The starting design was a 74-residue minibinder modelled against PTS sugar transporter subunit IIA from Paratractidigestivibacter faecalis.

Target sequence: MGLFDVFKKKSVPASDSIMVVAPVSGEVVQLCETDEPLFSSEALGKGVAIKPSDGTVYAPVAGTISVLMPHAVGVMTADGVEVLVHIGVETVNMKGEGFTSLVSQGDAVAVGQPLVEFDRQKIADAGYEDTVFVVITNTADLSAVAPVANGPASAGDLAVTVTK

Starting binder sequence: GIRLLRLTIPSRMDKGLSEEEYKEVVREVKEKAKEKAREIFKKEGIKNYEIQSVVVLMGPGNTAEAFVSAKVLN

Predicted structure:
Amino acid sequence: MGLFDVFKKKSVPASDSIMVVAPVSGEVVQLCETDEPLFSSEALGKGVAIKPSDGTVYAPVAGTISVLMPHAVGVMTADGVEVLVHIGVETVNMKGEGFTSLVSQGDAVAVGQPLVEFDRQKIADAGYEDTVFVVITNTADLSAVAPVANGPASAGDLAVTVTK
Amino acid sequence: GIRLLRLTIPSRMDKGLSEEEYKEVVREVKEKAKEKAREIFKKEGIKNYEIQSVVVLMGPGNTAEAFVSAKVLN
């Protein structure tokens, strides 16, 4: 194609892969290695877990905030991929203590935008794990969800790839 | 546009469930959330919509929190 055809060439062969980056720095482990059956069973979707080294959740994808609780934030991409970041195990019982949401439901966010600050010491003091779960909640509607990270990671490192 | 709902659903979700039971409970909560969303849309006079997703989280006690995203086609 001509020049814009050079522009229009970008329509072919467009990658269908969506990159989901680590929303926190820490140690990436597989969901099956975790002790929370809701996540380790993959009932909420495929993904990874991260044992965090600090207390800031960054947006793992660009999109719209579709889920918001103090300890959980979900982003829906323009392509219809649902990414949930859940902070801790049973941390709903903290009733928001130790968590600060930096966004509101319905907000547009960019990859790497800070979404939630969480106080790891308060979580530990309350007797809960601060393991962060990163799952694709509509896994069953997608062609593939591939966890690709394992071991040490920084926020922004590729963690999961999604094919529609 | 997109309509976003947060719904609290009674749930048998607890720490003693097997992996298979967790999957079944999530499925059950999703269906109940869709039913509640349809009732809400009916009461609001929204007739043309597509439920695009339901995300289920554990709620306090014997509840689940369901987040419904729907595309309103009016």

The binder presented a sheet, a helix and a loop to the target. On the sheet, Val55, Leu57 and Phe67 covered a hydrophobic patch formed by target Val67, Leu68, Met69 and Leu84, while Leu4 and Ser53 met its polar borders. The helix lay along target Pro37, Leu38, Ser41, Ala43 and Leu44, and Lys15 in the loop formed a salt bridge with target Glu90.

All structures and effects on binding were computed from predicted complexes, not measured. Each design was compared with the baseline, the best design up to that point, which was initially the starting sequence.

## Design 1: Pro10Asp

Pro10, in the binder's first strand, had no consistent contact with the target. With aspartate there, the design ranked about the same, and the baseline was retained. Asp10 also stayed clear of the target, which probably explained why the added charge mattered little.

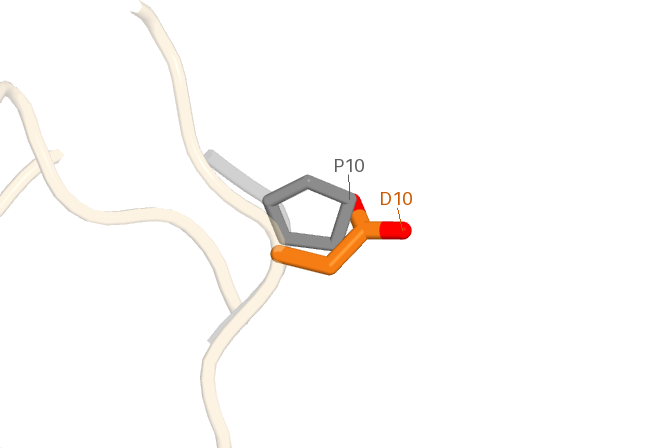
Pro10Asp is shown with the old side chain in gray and the new one in orange; target residues, blue in the close-ups, are too distant to appear here. Throughout, dashed lines are the polar contacts of just the one model drawn; the description keeps to bonds found in a majority of the models.

## Design 2: Phe67Leu

Binder Phe67, in the third strand, lay across target Val67, Leu68 and Met69. Replacing it with leucine weakened predicted binding, and the substitution was dropped. Of those partners, leucine reached only Val67. Binder Leu4 also lost target Ser66 and binder Glu65 lost target Met69, although binder Val26 gained target Ala43. The smaller side chain apparently could not cover the patch as the flat ring had.

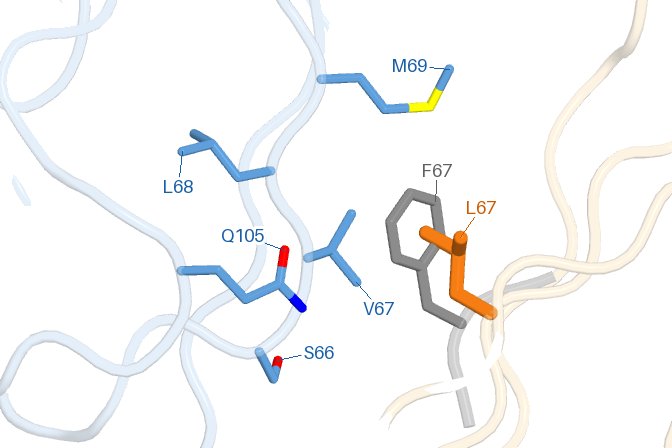
Phe67Leu is shown with target Ser66, Val67, Leu68, Met69 and Gln105.

## Design 3: Met13Lys and Ser53Pro

In the binder, loop residue Met13 touched target Leu38, and Ser53 in the second strand hydrogen-bonded to target Glu82. The double substitution ranked far worse and was discarded. The binder could not be placed reliably, so its new contacts were unknown. Proline may have distorted the strand while removing the hydroxyl, and lysine may have been a poor neighbor for a leucine, but their effects could not be separated.

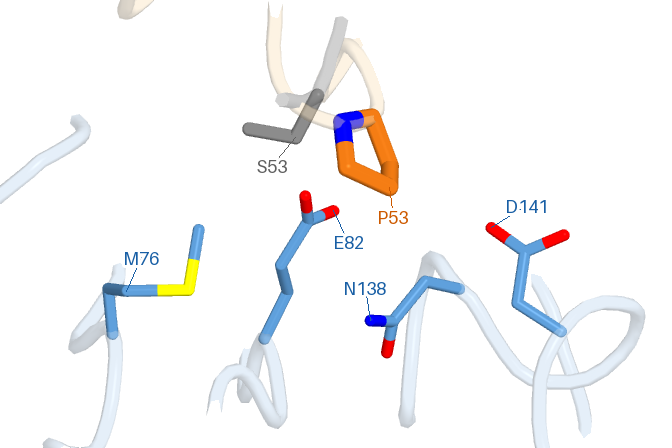
Ser53Pro, overlaid on the earlier design's pose, is shown with target Met76, Glu82, Asn138 and Asp141.

## Design 4: Leu4Lys and Pro60Lys

Binder Leu4, in the first strand, rested against target Ser66 and Gln105, while Pro60 at the end of the second strand grazed target Val92. Predicted binding was far weaker with both lysines, and neither was kept. Lys4 traded the leucine's packing for a hydrogen bond to the backbone of target Ile65, and Lys60 only brushed target Val92 and Lys95. Lost nonpolar contact, a like charge near Lys95 or removal of the rigid proline could each have contributed.

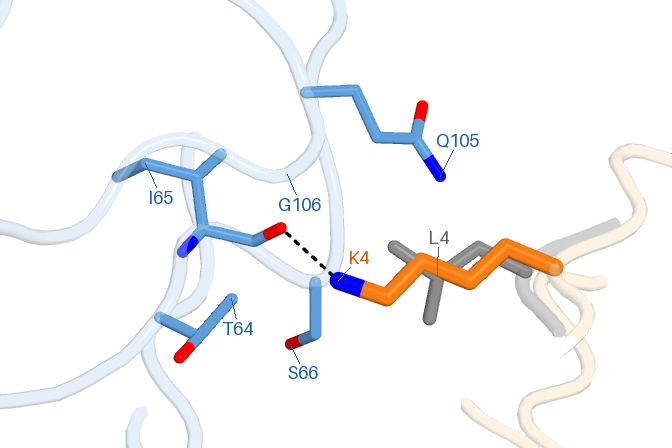
Leu4Lys is shown with target Thr64, Ile65, Ser66, Gln105 and Gly106.

## Design 5: Ser53Glu

This substitution changed only binder Ser53, the hydrogen-bond partner of target Glu82. The design ranked far worse, leaving the baseline in place. No trustworthy binding arrangement emerged. A likely reason was that a small hydrogen-bond donor had given way to a longer, negatively charged side chain directly beside the target's own carboxylate.

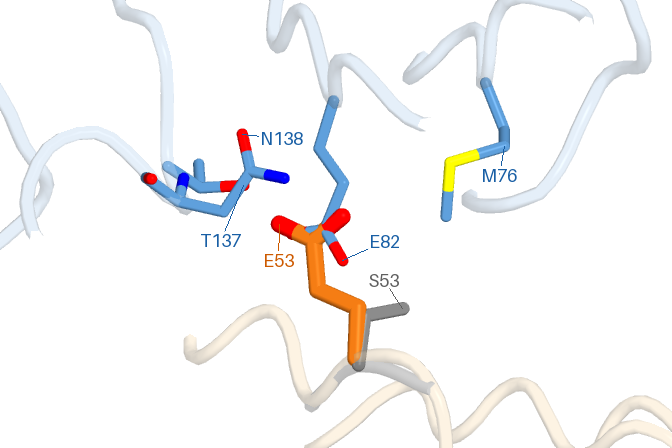
Ser53Glu, overlaid on the earlier design's pose, is shown with target Met76, Glu82, Thr137 and Asn138.

## Design 6: Glu19Arg and Val55Lys

Glu19 in the binder's helix touched target Ser41, and Val55 in its second strand sat among target Val67, Glu82, Leu84 and Thr137. Together the substitutions gave weaker predicted binding and were not carried forward. Arg19 added a hydrogen bond to the Ser41 backbone. Lys55 formed a salt bridge with Glu82 and still touched Thr137, but left Val67 and Leu84, while binder Lys23 lost target Ala43. The new polar bonds may not have repaid the lost hydrophobic packing, although neither substitution was tested alone.

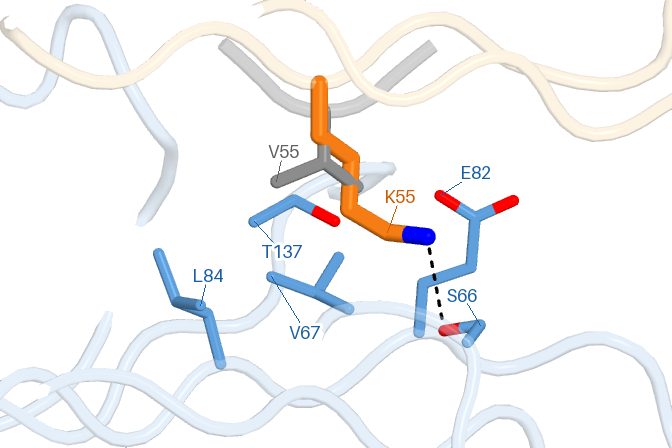
Val55Lys is shown with target Ser66, Val67, Glu82, Leu84 and Thr137.

## Design 7: Tyr22Leu

Tyr22, on the binder's helix, leaned against target Pro37 and Leu38. The leucine variant ranked better and became the baseline. Leu22 kept both contacts, and binder Lys15 now also reached Pro37. A smaller, wholly nonpolar side chain with a strong helical preference may have let the helix and loop settle more comfortably against this surface.

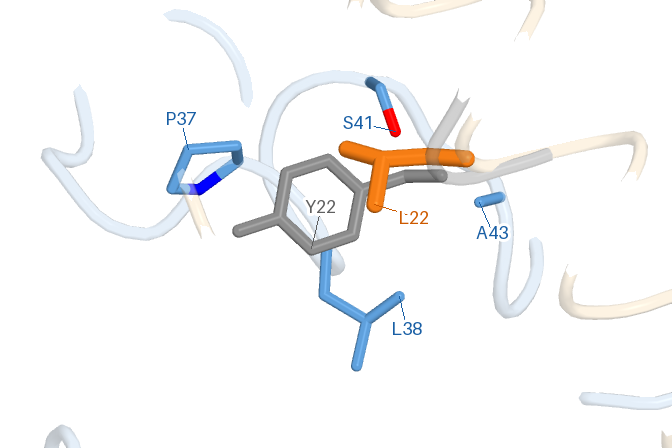
Tyr22Leu is shown with target Pro37, Leu38, Ser41 and Ala43.

## Design 8: Leu57Val

Binder Leu57, in the second strand, contacted target Met69 and Leu84. Shortening it to valine strengthened predicted binding, and the substitution joined Tyr22Leu in the baseline. Val57 had the same partners, so the contacts did not explain the gain. Valine's compact shape and preference for strands were possible reasons.

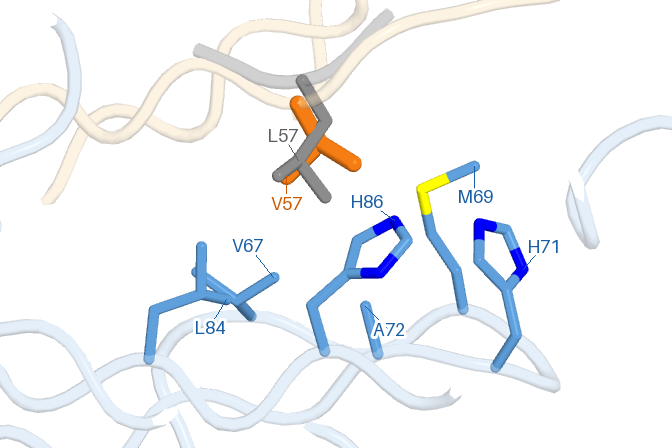
Leu57Val is shown with target Val67, Met69, His71, Ala72, Leu84 and His86.

## Design 9: Leu4Met and Met13Tyr

In the baseline, binder Leu4 touched target Gln105 and binder Met13 touched target Leu38. This pair of substitutions ranked better, and both were carried forward. Met4 extended to target Gly106 as well as Gln105, while Tyr13 stayed against Leu38 and hydrogen-bonded to target Glu36. Binder Val57 gained target Ala72, and binder Leu22 lost Leu38. Each new residue appeared to add an interaction without giving up the old one, but the gain could not be assigned to either.

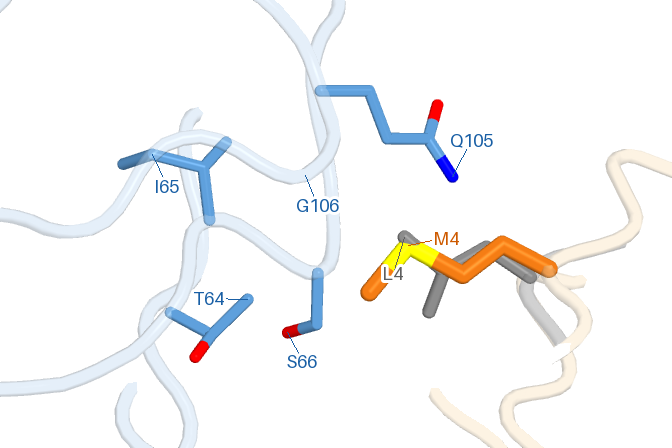
Leu4Met is shown with target Thr64, Ile65, Ser66, Gln105 and Gly106.

## Design 10: Lys30Arg

Lys30, on the binder's helix, donated a hydrogen bond to the backbone of target Thr137 in the baseline. Arginine left predicted binding essentially unchanged and was not adopted. Arg30 only skimmed Thr137, and binder Val57 lost target Ala72. The hydrogen bond therefore seemed to contribute little, perhaps because water could readily replace it.

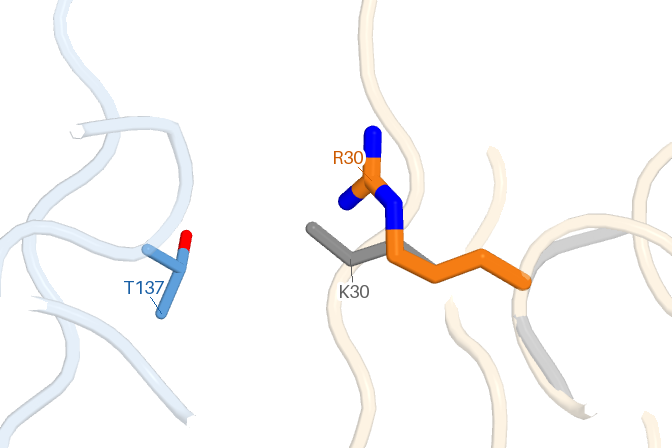
Lys30Arg is shown with target Thr137.

## Design 11: Glu19Met

This substitution removed the charge from binder Glu19, the helix residue beside target Ser41. The design ranked level with the baseline, which was retained. Met19 made the same contact, suggesting that this small polar partner neither required an acid nor rewarded a hydrophobic side chain.

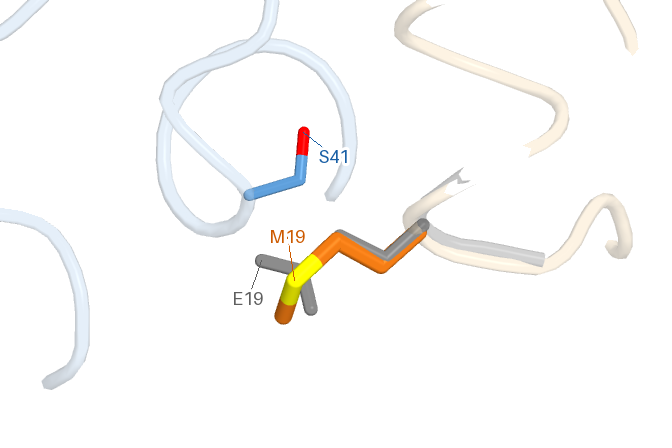
Glu19Met is shown with target Ser41.

## Design 12: Phe67Ile

Binder Phe67 still spanned target Val67, Leu68 and Met69. With isoleucine in its place the design ranked worse, so phenylalanine stayed. Like leucine, isoleucine reached only Val67. Elsewhere, binder Met4 shifted from target Gly106 to Ser66, binder Leu22 regained target Leu38, and binder Val57 lost target Ala72. Hydrophobicity alone appeared insufficient without the breadth of the ring.

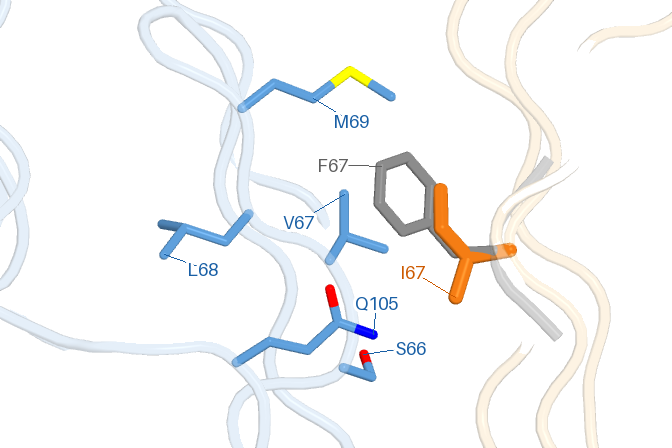
Phe67Ile is shown with target Ser66, Val67, Leu68, Met69 and Gln105.

## Design 13: Lys15Arg

In the baseline, binder loop residue Lys15 formed salt bridges with target Glu36 and Glu90. Predicted binding was similar with arginine, and lysine was kept. Arg15 preserved the salt bridges, hydrogen-bonded to the backbone of target Asp35 and touched target Pro37, while binder Pro60 lost target Val92. Either positive side chain seemed to satisfy this acidic site, with no net benefit from the extra contacts.

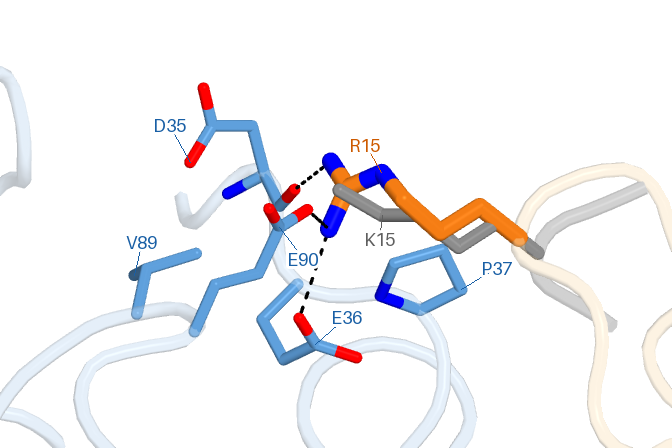
Lys15Arg is shown with target Asp35, Glu36, Pro37, Val89 and Glu90.

## Design 14: Glu19Thr

Binder Glu19, which touched target Ser41, was replaced here by a short, polar residue. The ranking hardly moved, and the baseline stood. Thr19 maintained the contact, and binder Lys15 picked up target Pro37. Together with the methionine result, this suggested that position 19 tolerated varied size and polarity.

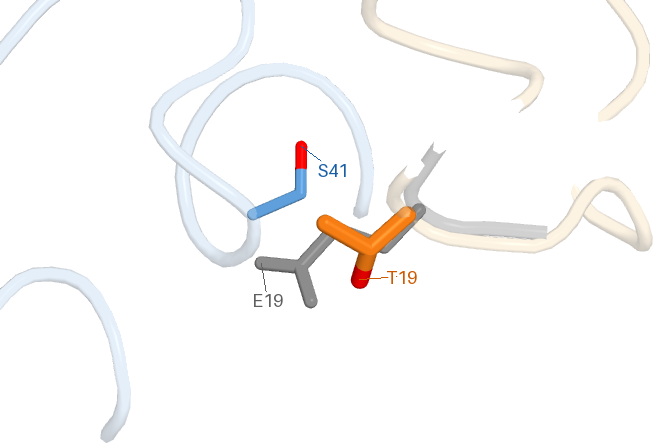
Glu19Thr is shown with target Ser41.

## Design 15: Val55Tyr

Binder Val55 nestled against target Val67, Leu84 and Thr137 in the baseline. Tyrosine made predicted binding far weaker and was rejected. Tyr55 kept those partners and added target Leu44, but its neighbors lost ground: binder Val57 parted from target Ala72 and Leu84, and binder Phe67 from target Leu68. The bulky ring probably wedged the sheet away from the hydrophobic patch.

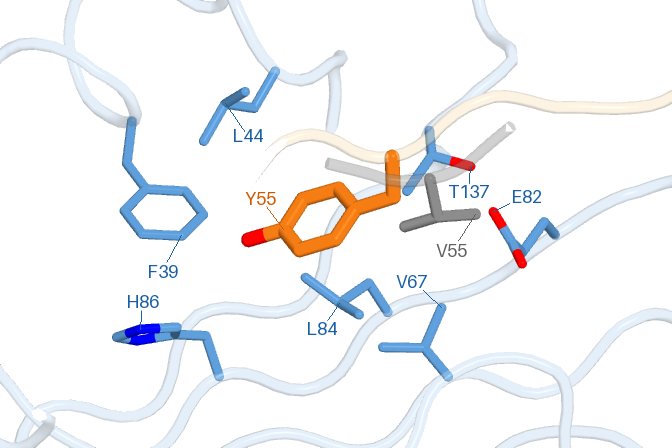
Val55Tyr is shown with target Phe39, Leu44, Val67, Glu82, Leu84, His86 and Thr137.

## Design 16: Val54Arg and Phe67His

Binder Val54, in the second strand, had only glancing contact with target Glu82, whereas binder Phe67 covered target Val67, Leu68 and Met69. The combination ranked far worse and was set aside. Arg54 found no consistent partner, and His67 touched only Val67. That loss of coverage echoed the leucine and isoleucine variants and implicated the smaller, more polar ring, although removing a strand-favoring valine may also have mattered.

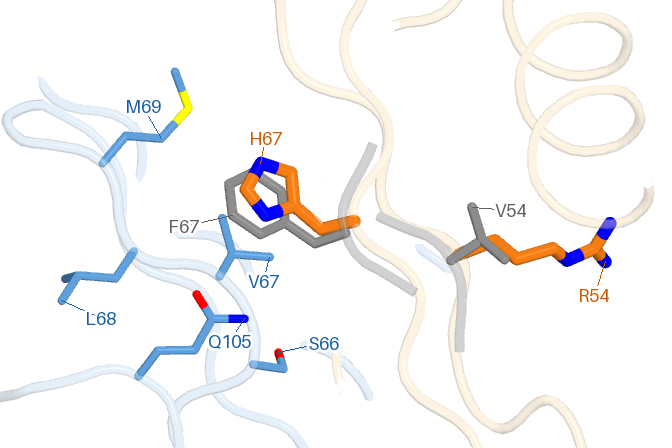
Phe67His and Val54Arg are shown with target Ser66, Val67, Leu68, Met69 and Gln105.

## Design 17: Lys23Ile

Lys23, on the binder's helix, lay against target Ala43. Isoleucine produced no appreciable change in predicted binding and was not retained. Ile23 kept the contact, while binder Pro60 lost target Val92. The small alanine apparently offered little further surface for a hydrophobic residue to bury.

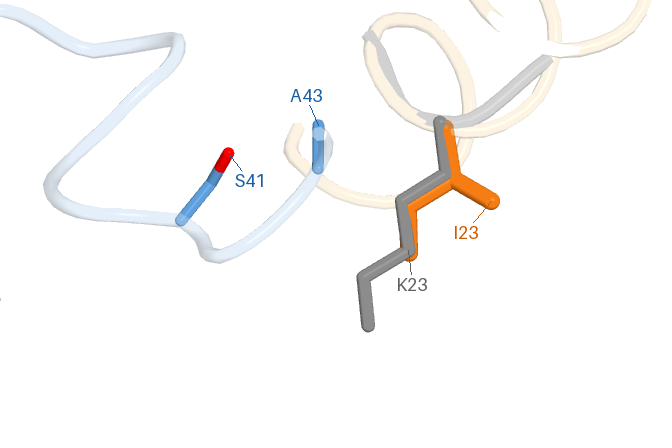
Lys23Ile is shown with target Ser41 and Ala43.

## Final design

Design 9 was the best overall, carrying Leu4Met, Met13Tyr, Tyr22Leu and Leu57Val. It ranked far better than the starting design, and its interface was predicted with confidence.

Final binder sequence: GIRMLRLTIPSRYDKGLSEEELKEVVREVKEKAKEKAREIFKKEGIKNYEIQSVVVVMGPGNTAEAFVSAKVLN

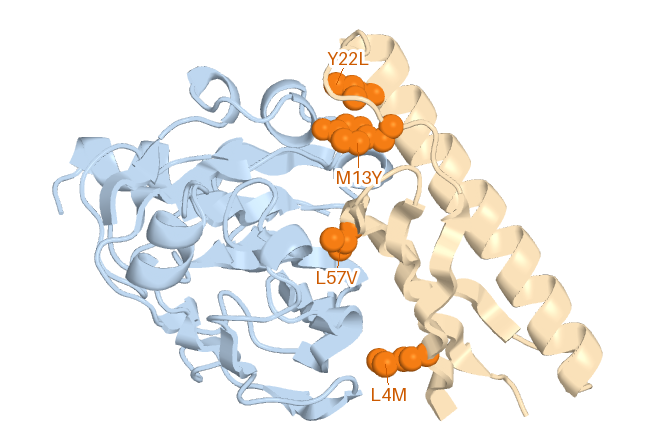
The final complex is shown with the target in pale blue, the binder in pale orange and the side chains that differ from the start as orange spheres.

## What the predictions favored

The predictions favored a closely fitted hydrophobic sheet over target Val67, Leu68, Met69, Ala72 and Leu84. That meant the broad ring of phenylalanine at binder position 67 and compact valines at 55 and 57. Beside the patch, small, uncharged binder Ser53 suited the site next to target Glu82.

Against target Pro37, leucine was preferred to tyrosine at binder position 22. Binder Met4, beside target Gln105 and Gly106, and binder Tyr13, reaching target Glu36 and Leu38, were favored as a pair. Lysine and arginine served equally at binder position 15, facing target Glu36 and Glu90. The single substitutions tried at binder positions 10, 19, 23 and 30 made little difference.

The clearest things to avoid in the binder were an acid at position 53, a bulky ring at 55 and smaller aliphatic residues at 67. Lysine at 4, 13, 55 or 60, proline at 53, arginine at 19 or 54 and histidine at 67 appeared only in unfavorable pairs, so the evidence against each was less direct. Overall, added contacts did not improve predicted binding when they came at the expense of packing on the hydrophobic patch.